Nanobody Mutations at the Surface of a RelE/ParE Toxin

A glutamate on a strand of the target, met by arginines from the starting nanobody, is the most distinctive residue of this site. The target is a type II toxin-antitoxin system RelE/ParE family toxin from a Microbacteriaceae bacterium. Every structure and outcome here reflects a computed view of the interface, not a laboratory measurement.

Target sequence: MLDSPEWTLEWSLKADRQIRKLDKSVVQRVLRKLEWLKQNPNPRELLTELKDNWAGCYRLRIQEYRVILEILEGTHTLLVLEVGHRKDIYSDQ

Starting nanobody: QVQLVESGGGLVQAGGSLRLSCAASGSTSNLNFKGWYRQAPGKQREVVATSIILFLFDYADSVKGRFTISRDNDKNTVDLQMNNLKPEDTADYYCRARLERGPRNYEDYWGQGTQVTVSS

Backbone model:
């Protein structure tokens, strides 16, 4: 642990419901990747910025799954908005 | 419109216990309880205990093993059981919830607070 900021991870109700529907192995991969993400002092560098209806949000890829996040700088919080298979998440694009 | 109301605070001797309760009323569809926070006089508000996901909870190091948070999403309530209380637990305790209307459309609500005083 160098100068890594302690990003706080929070989950929306929708994301909580979505992850409960995923296989246990997928859940574990998602949680491990999010733990890795929150330890980085500049998580934007590890994410893809989204456009259009999702402008201001970010995407983390985990194989065929996606996590959609909002970065709340003022509270040093990564807010997970959605998690699921790419087909389910990308329906808005 | 959402209102959060805490209850259960009071004066207690060191080593004692209290149970705080946070009740929500109003338009509580899509209300996401986040947990309990506290603020001692002259200090910044700090996290005491929050729900994370899948009924996992995150506790401040200073309260681990002594405080237990629970929630019931169907009833929109969040309780904080506080055991083995210490004078440094003296603070105003607040519950927090987030009303989630959609992406980037979130609104935080805080209760009025309930005072906990722990005497030696």
């Amino acid at each position: 642990m160098l100068d890594s900021p302690e990003w706080t991870l929070e989950w929306s109700l929708k994301a909580d419901r979505q992850i409960r529907k995923l296989d246990k192995s997928v859940v574990q991969r998602v949680l491990r990747k999010l733990e890795w993400l929150k330890q980085n002092p500049n998580p934007r560098e590890l994410l893809t910025e989204l456009k259009d209806n999702w402008a201001g949000c970010y995407r983390l890829r985990i194989q065929e799954y996606r996590v959609i996040l909002e970065i709340l700088e003022g509270t040093h919080t990564l807010l997970v908005l959605e998690v699921g298979h790419r087909k389910d998440i990308y329906s808005d694009q | 419109q959402v209102q959060l109301v805490e209850s259960g605070g009071g004066l207690v001797q060191a080593g004692g216990s209290l149970r705080l309760s946070c009740a929500a009323s109003g338009s509580t569809s899509n209300l996401n309880f986040k947990g309990w926070y506290r603020q001692a006089p002259g200090k910044q508000r700090e996290v005491v205990a929050t729900s994370i996901i899948l009924f996992l909870f995150d506790y401040a190091d200073s309260v681990k093993g002594r405080f237990t948070i629970s929630r019931d999403n169907d009833k929109n309530t969040v309780d904080l059981q506080m055991n083995n209380l210490k004078p440094e637990d003296t603070a105003d305790y607040y519950c927090r919830a987030r009303l989630e209307r959609g992406p980037r459309n979130y609104e935080d609500y805080w209760g009025q607070g309930t005072q906990v005083t722990v005497s030696s």

Numbering runs sequentially along each chain, not by an antibody scheme. The glutamate is target E10, and its partners are binder R96 and R98. The binder's recognition loops are CDR1, CDR2 and CDR3. Each mutant is made from, and compared with, the parent sequence, meaning the best design so far.

Problem: What follows from P103F and R104Y, both in CDR3?

Solution: The pair is predicted to destabilize the complex greatly. In the parent, P103 rests against target W54, while R104 touches target C57 and hydrogen-bonds to the backbone of A55. The mutant cannot be placed reliably, so crowding by adjacent aromatic rings is only a possible cause.

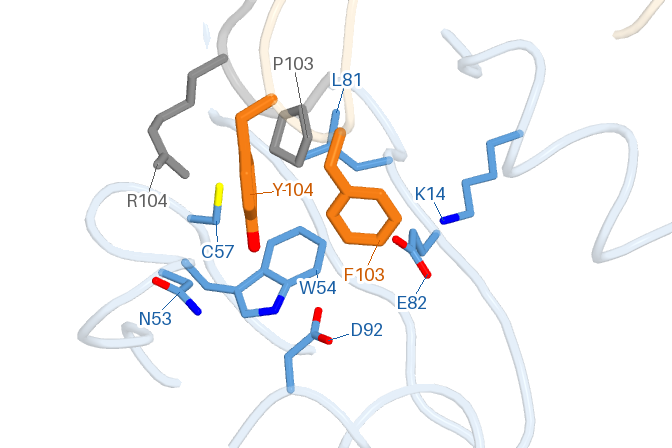
P103F and R104Y overlaid on the parent pose near target W54 and C57, with old side chains gray, new ones orange and target residues blue. Dashes in these pictures mark polar contacts in a single prediction; some don't hold up in repeat predictions, and the text doesn't count them.

Problem: How does the binder fare with I52Q and I53E in CDR2 and Y106K in CDR3?

Solution: Strong destabilization is predicted. Binder I52 only grazes target W11, but I53 lies against target W11 and I19, and Y106 against target L79 and L81. Charges probably suit these greasy patches poorly, though no dependable pose emerges to confirm it.

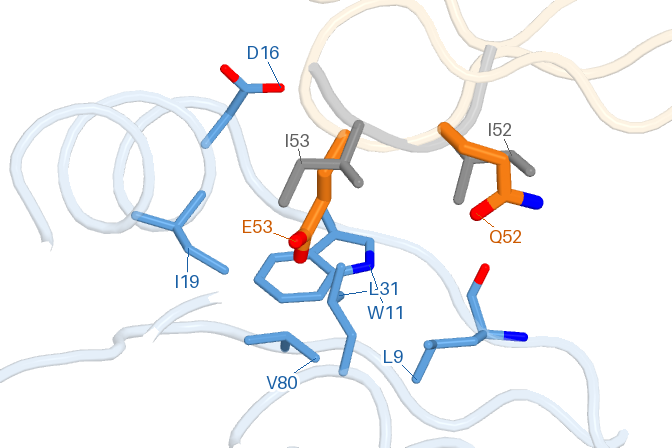
I52Q and I53E overlaid on the parent pose near target W11 and I19.

Problem: What if Y106K is paired with R98H, also in CDR3?

Solution: This mutant is predicted to destabilize the complex severely, and its placement is uncertain. Parent R98 forms a salt bridge with target E10 and, like Y106, touches target L79. Histidine, shorter and mostly neutral, is unlikely to preserve that bridge.

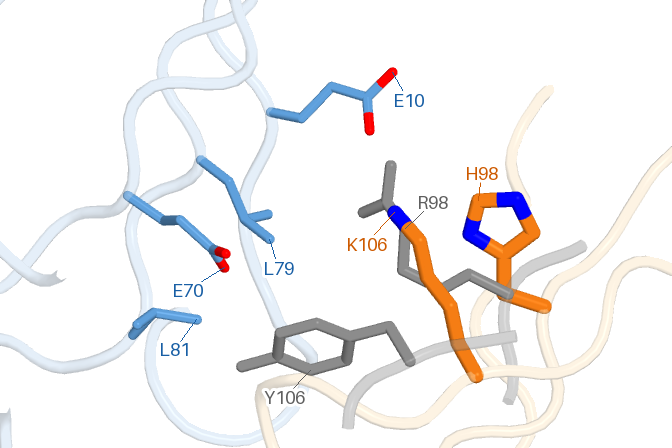
R98H and Y106K with target E10, E70, L79 and L81.

Problem: What do I52Y in CDR2 and E100H in CDR3 do?

Solution: They are predicted to destabilize the complex sharply, leaving no trustworthy pose. Binder E100 sits against target S12 and hydrogen-bonds to the backbone of L13. Histidine may miss that bond, or tyrosine may be too bulky beside target W11.

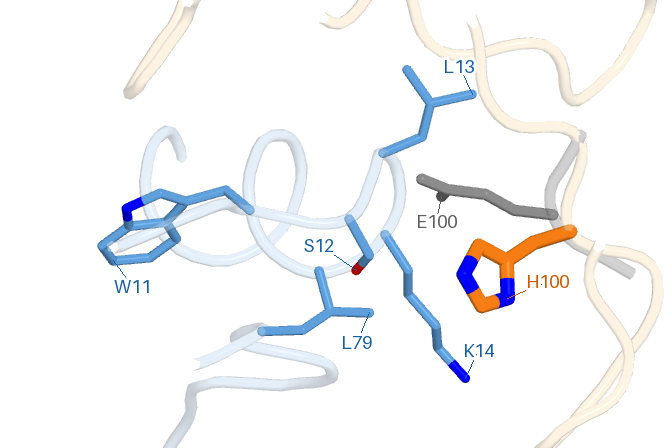
E100H overlaid on the parent pose near target S12 and L13.

Problem: How does E100H behave alongside another CDR3 mutation, R104T?

Solution: A large destabilization is again predicted, with the new contacts unresolved. Both original side chains hydrogen-bond to the target backbone, E100 at L13 and R104 at A55. Such bonds demand precise reach, which the replacements may lack.

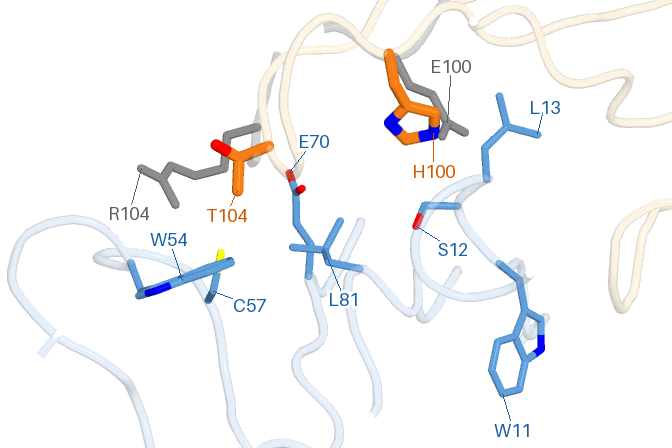
E100H and R104T overlaid on the parent pose near target S12, L13, W54 and C57.

Problem: What comes of L54M in CDR2 with R104Y in CDR3?

Solution: The mutant is predicted to destabilize the complex. Binder M54 gives up leucine's packing against target I19 and R20, and its backbone bonds to target D16. Y104 loses the bond to target A55, instead touching target W54, C57 and L81 and hydrogen-bonding to E82.

Elsewhere, binder P103 shifts from target W54 to K14, Y106 leaves target L81 and bonds to E70, and the I52 backbone bonds to target W11. The new contacts apparently fail to repay those lost.

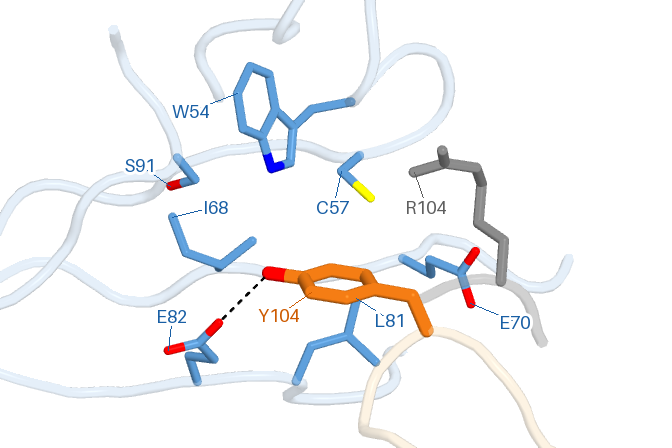
R104Y with target W54, C57, L81 and E82.

Problem: What is the effect of I53V in CDR2 and R104F in CDR3?

Solution: They are predicted to destabilize the complex heavily, and no reliable arrangement is found. Valine offers less surface to target W11 and I19, while a phenylalanine side chain cannot hydrogen-bond to target A55. Either could be responsible.

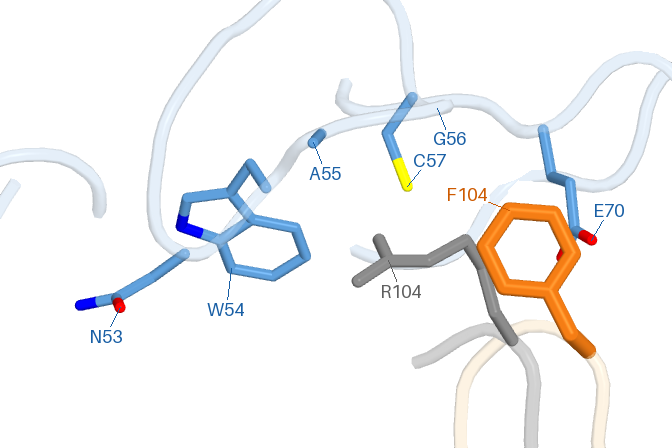
R104F with target W54, A55, C57 and E70.

Problem: What happens with L54Y in CDR2 and P103V in CDR3?

Solution: This pair is predicted to stabilize the complex, and it enters the parent sequence. Where leucine touched target I19 and R20, Y54 lies against D16 and R20 and bonds to D16 through its backbone. V103 keeps proline's contact with target W54. A broad ring may cover the helix better, and valine may relax the loop, but neither mutation is tested alone.

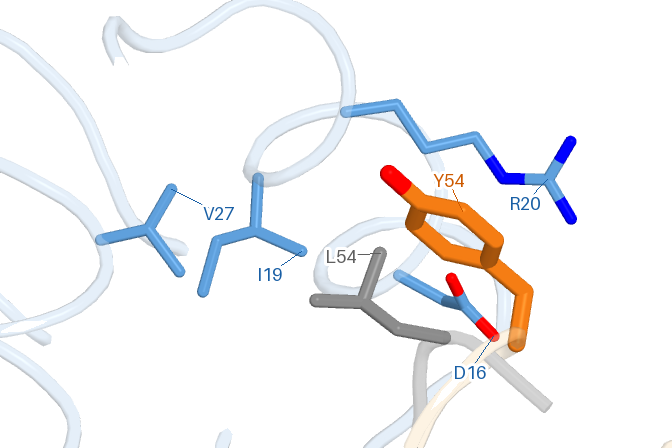
L54Y with target D16, I19, R20 and V27.

Problem: How does this parent respond to N32E in CDR1 and Y54R in CDR2?

Solution: The mutations are predicted to destabilize the complex greatly. Binder N32 hydrogen-bonds to the backbone of target W11 and touches L13, a fit that longer, charged glutamate may spoil. Arginine at 54 could also repel target R20. Without a credible pose, both ideas remain inferences.

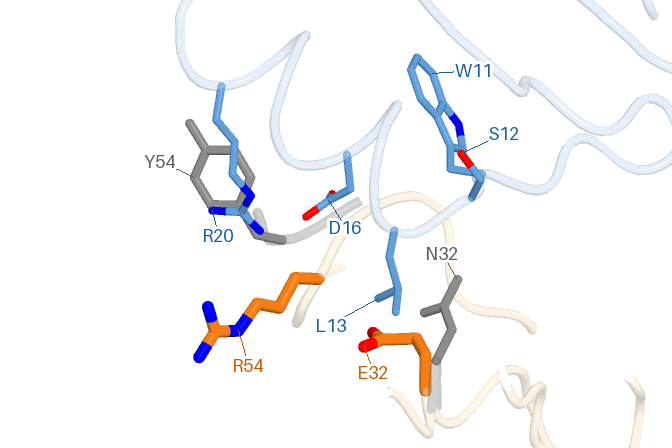
N32E and Y54R with target W11, L13, D16 and R20.

Problem: What about N32W and K34S, both in CDR1?

Solution: Severe destabilization is predicted, and the binder's position is unclear. In the parent, N32 and K34 both bond to the backbone of target W11, and K34 also touches target E10. Tryptophan may be too large for this strand edge, and serine too short.

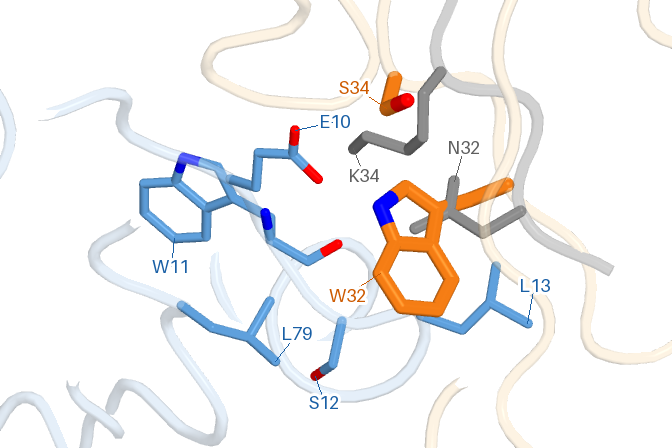
N32W and K34S with target E10, W11 and L13.

Problem: What results from K34R in CDR1 and R96L in CDR3?

Solution: They are predicted to destabilize the complex strongly, with no settled pose. Leucine cannot replace the salt bridge from R96 to target E10, and an arginine at 34, a position that also faces E10, seems unable to compensate.

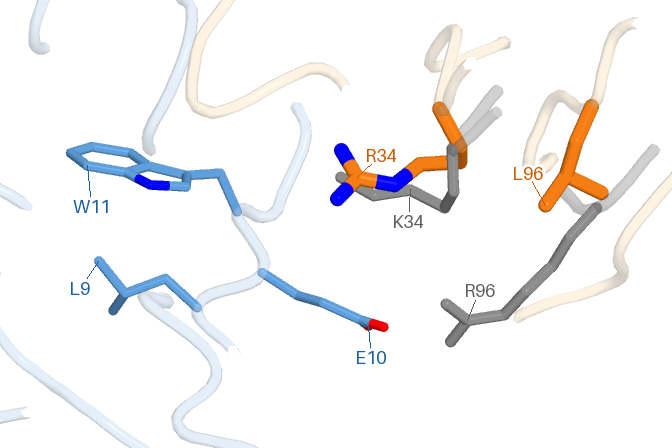
K34R and R96L with target L9, E10 and W11.

Problem: How do I53V in CDR2 and Y106A in CDR3 affect the design?

Solution: The prediction is a major destabilization. Parent I53 touches target W11, D16 and I19, and Y106 covers target L79. The mutant's contacts cannot be read, but trimming both side chains plausibly leaves gaps.

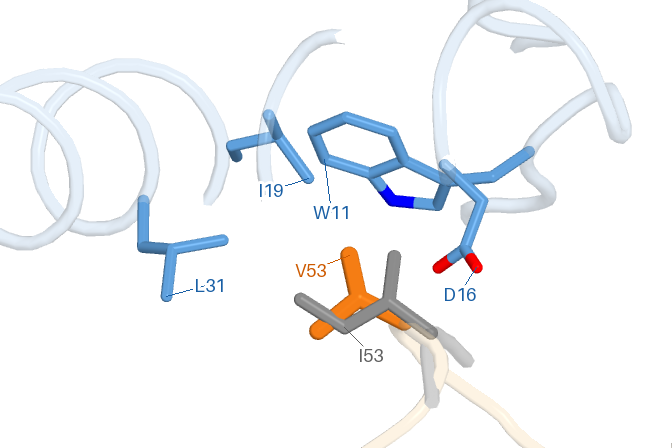
I53V with target W11, D16, I19 and L31.

Problem: What do L31T and N32L in the binder's CDR1 bring?

Solution: They are predicted to destabilize the complex greatly, and the mutant has no convincing placement. Binder L31 only brushes target L13, so suspicion falls on position 32, where leucine lacks the amide that bonds to the backbone of target W11. The pairing leaves this unproven.

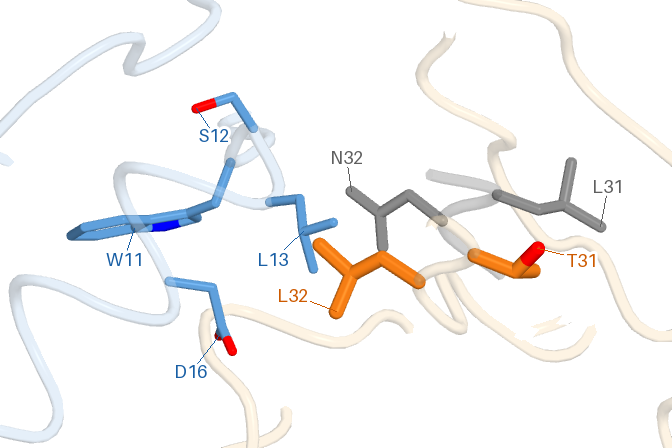
L31T and N32L with target W11, S12 and L13.

Problem: What is expected from K34R in CDR1 with I53T and Y54F in CDR2?

Solution: The combination is predicted to destabilize the complex. R34 gains a salt bridge with target E10 but loses the bond to the W11 backbone. T53 keeps target W11 while losing D16 and I19, and F54 retains tyrosine's contacts. The cost therefore probably arises at 34 or 53.

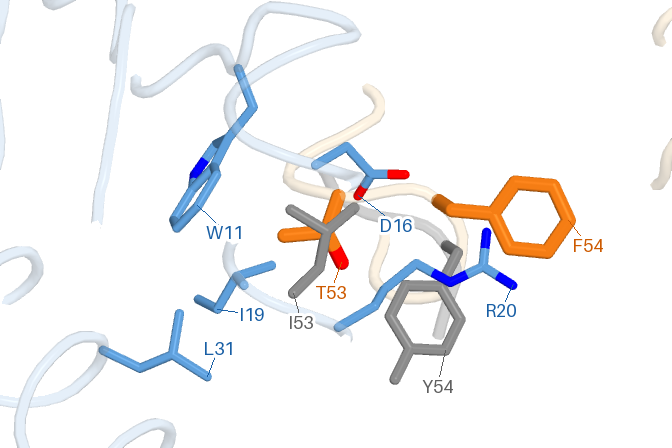
I53T and Y54F with target W11, D16, I19 and R20.

Problem: Where do T28I in CDR1 and I52V in CDR2 lead?

Solution: They are predicted to stabilize the complex, and both are carried forward. Position 28 makes no lasting target contact before or after, and 52 still just skims target W11. Binder Y106 gains a hydrogen bond to target E70, but the mutated residues' own contacts do not explain the gain.

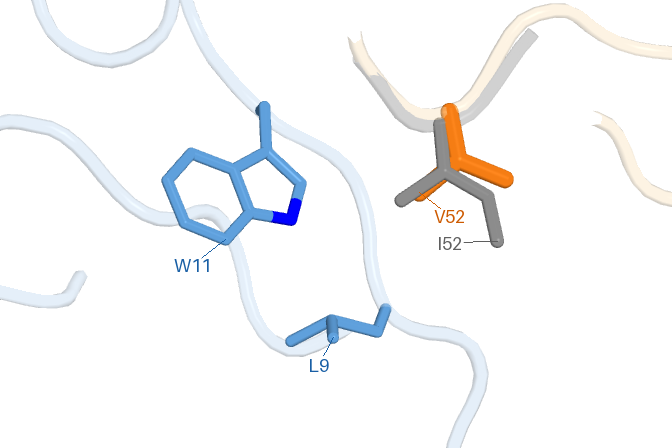
I52V with target L9 and W11.

Problem: What happens when CDR2 takes V52I, I53L and D58A?

Solution: Predicted stability is about unchanged, so the parent sequence stays. L53 reaches target W11, D16 and I19 as isoleucine does, 52 remains marginal, and 58 stays out of steady contact. Binder Y54 loses target R20, and F55 loses target V27 and L31. Leucine appears tolerable at 53, at least in this company.

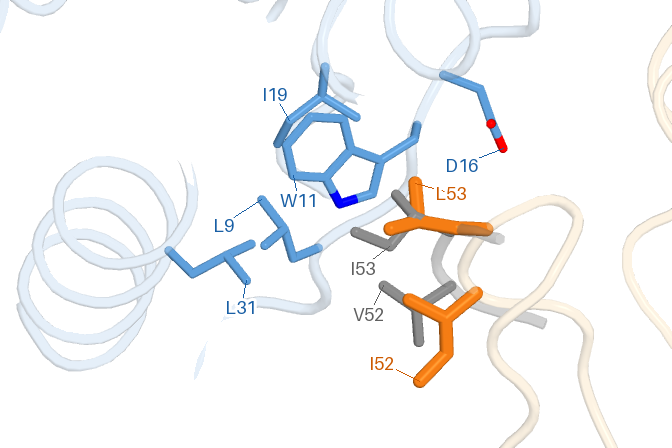
V52I and I53L with target W11, D16 and I19.

Problem: How does the binder fare with S29F in CDR1 and Y54F and F55D in CDR2?

Solution: The mutant is predicted to stabilize the complex and becomes the parent sequence. D55 trades packing against target V27 and L31 for a salt bridge with R20. F54 loses the backbone bond to target D16 but keeps I19 and R20 and adds V27, while I53 picks up target L31. The loop thus seems to gain a charge pair while still covering the hydrophobic surface.

F29 loses serine's faint touch on target L13, V103 gains target L81, and R98 loses a bond to the backbone of target W11. No single mutation can take the credit.

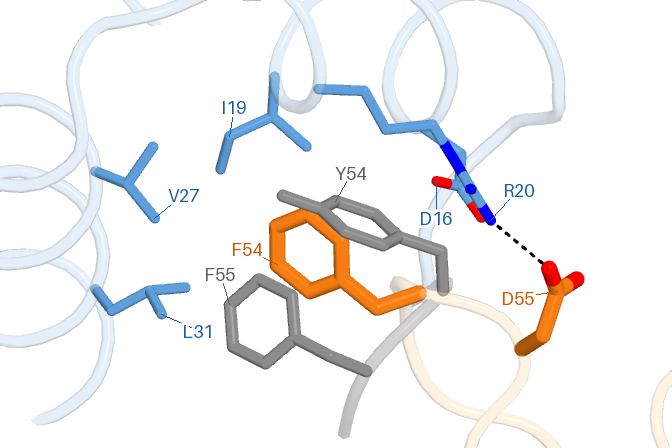
Y54F and F55D with target I19, R20, V27 and L31.

This last mutant is the best overall, differing from the start by T28I, S29F, I52V, L54F, F55D and P103V. Together these are predicted to stabilize the complex greatly, although confidence in the modelled interface is only moderate.

Final sequence: QVQLVESGGGLVQAGGSLRLSCAASGSIFNLNFKGWYRQAPGKQREVVATSVIFDLFDYADSVKGRFTISRDNDKNTVDLQMNNLKPEDTADYYCRARLERGVRNYEDYWGQGTQVTVSS

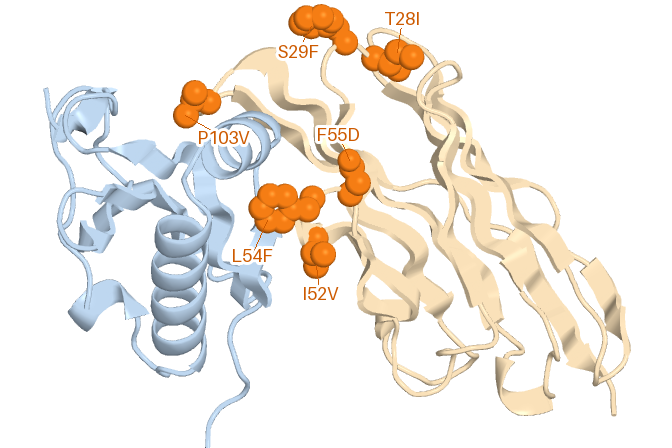
The whole final complex, with the target pale blue, the binder pale orange and side chains that differ from the start as orange spheres.

Along the target's E10 to L13 stretch, the predictions favor a polar set of binder residues: R96 and R98 for salt bridges, K34 beside them, and N32 and E100 for hydrogen bonds to the backbone. Against target W11 and the helical surface around I19, they favor isoleucine or leucine at 53, an aromatic ring at 54 and, with F54, aspartate at 55 facing target R20. Around target W54, E70 and L79, they favor compact V103, long hydrogen-bonding R104 and aromatic Y106.

The predictions disfavor mutants that shrink 53 or make it polar, put a positive charge at 54, or replace binder N32, K34, R96, R98, E100, R104 or Y106. Because every mutant combines mutations, these preferences are less certain for any one position than for the set.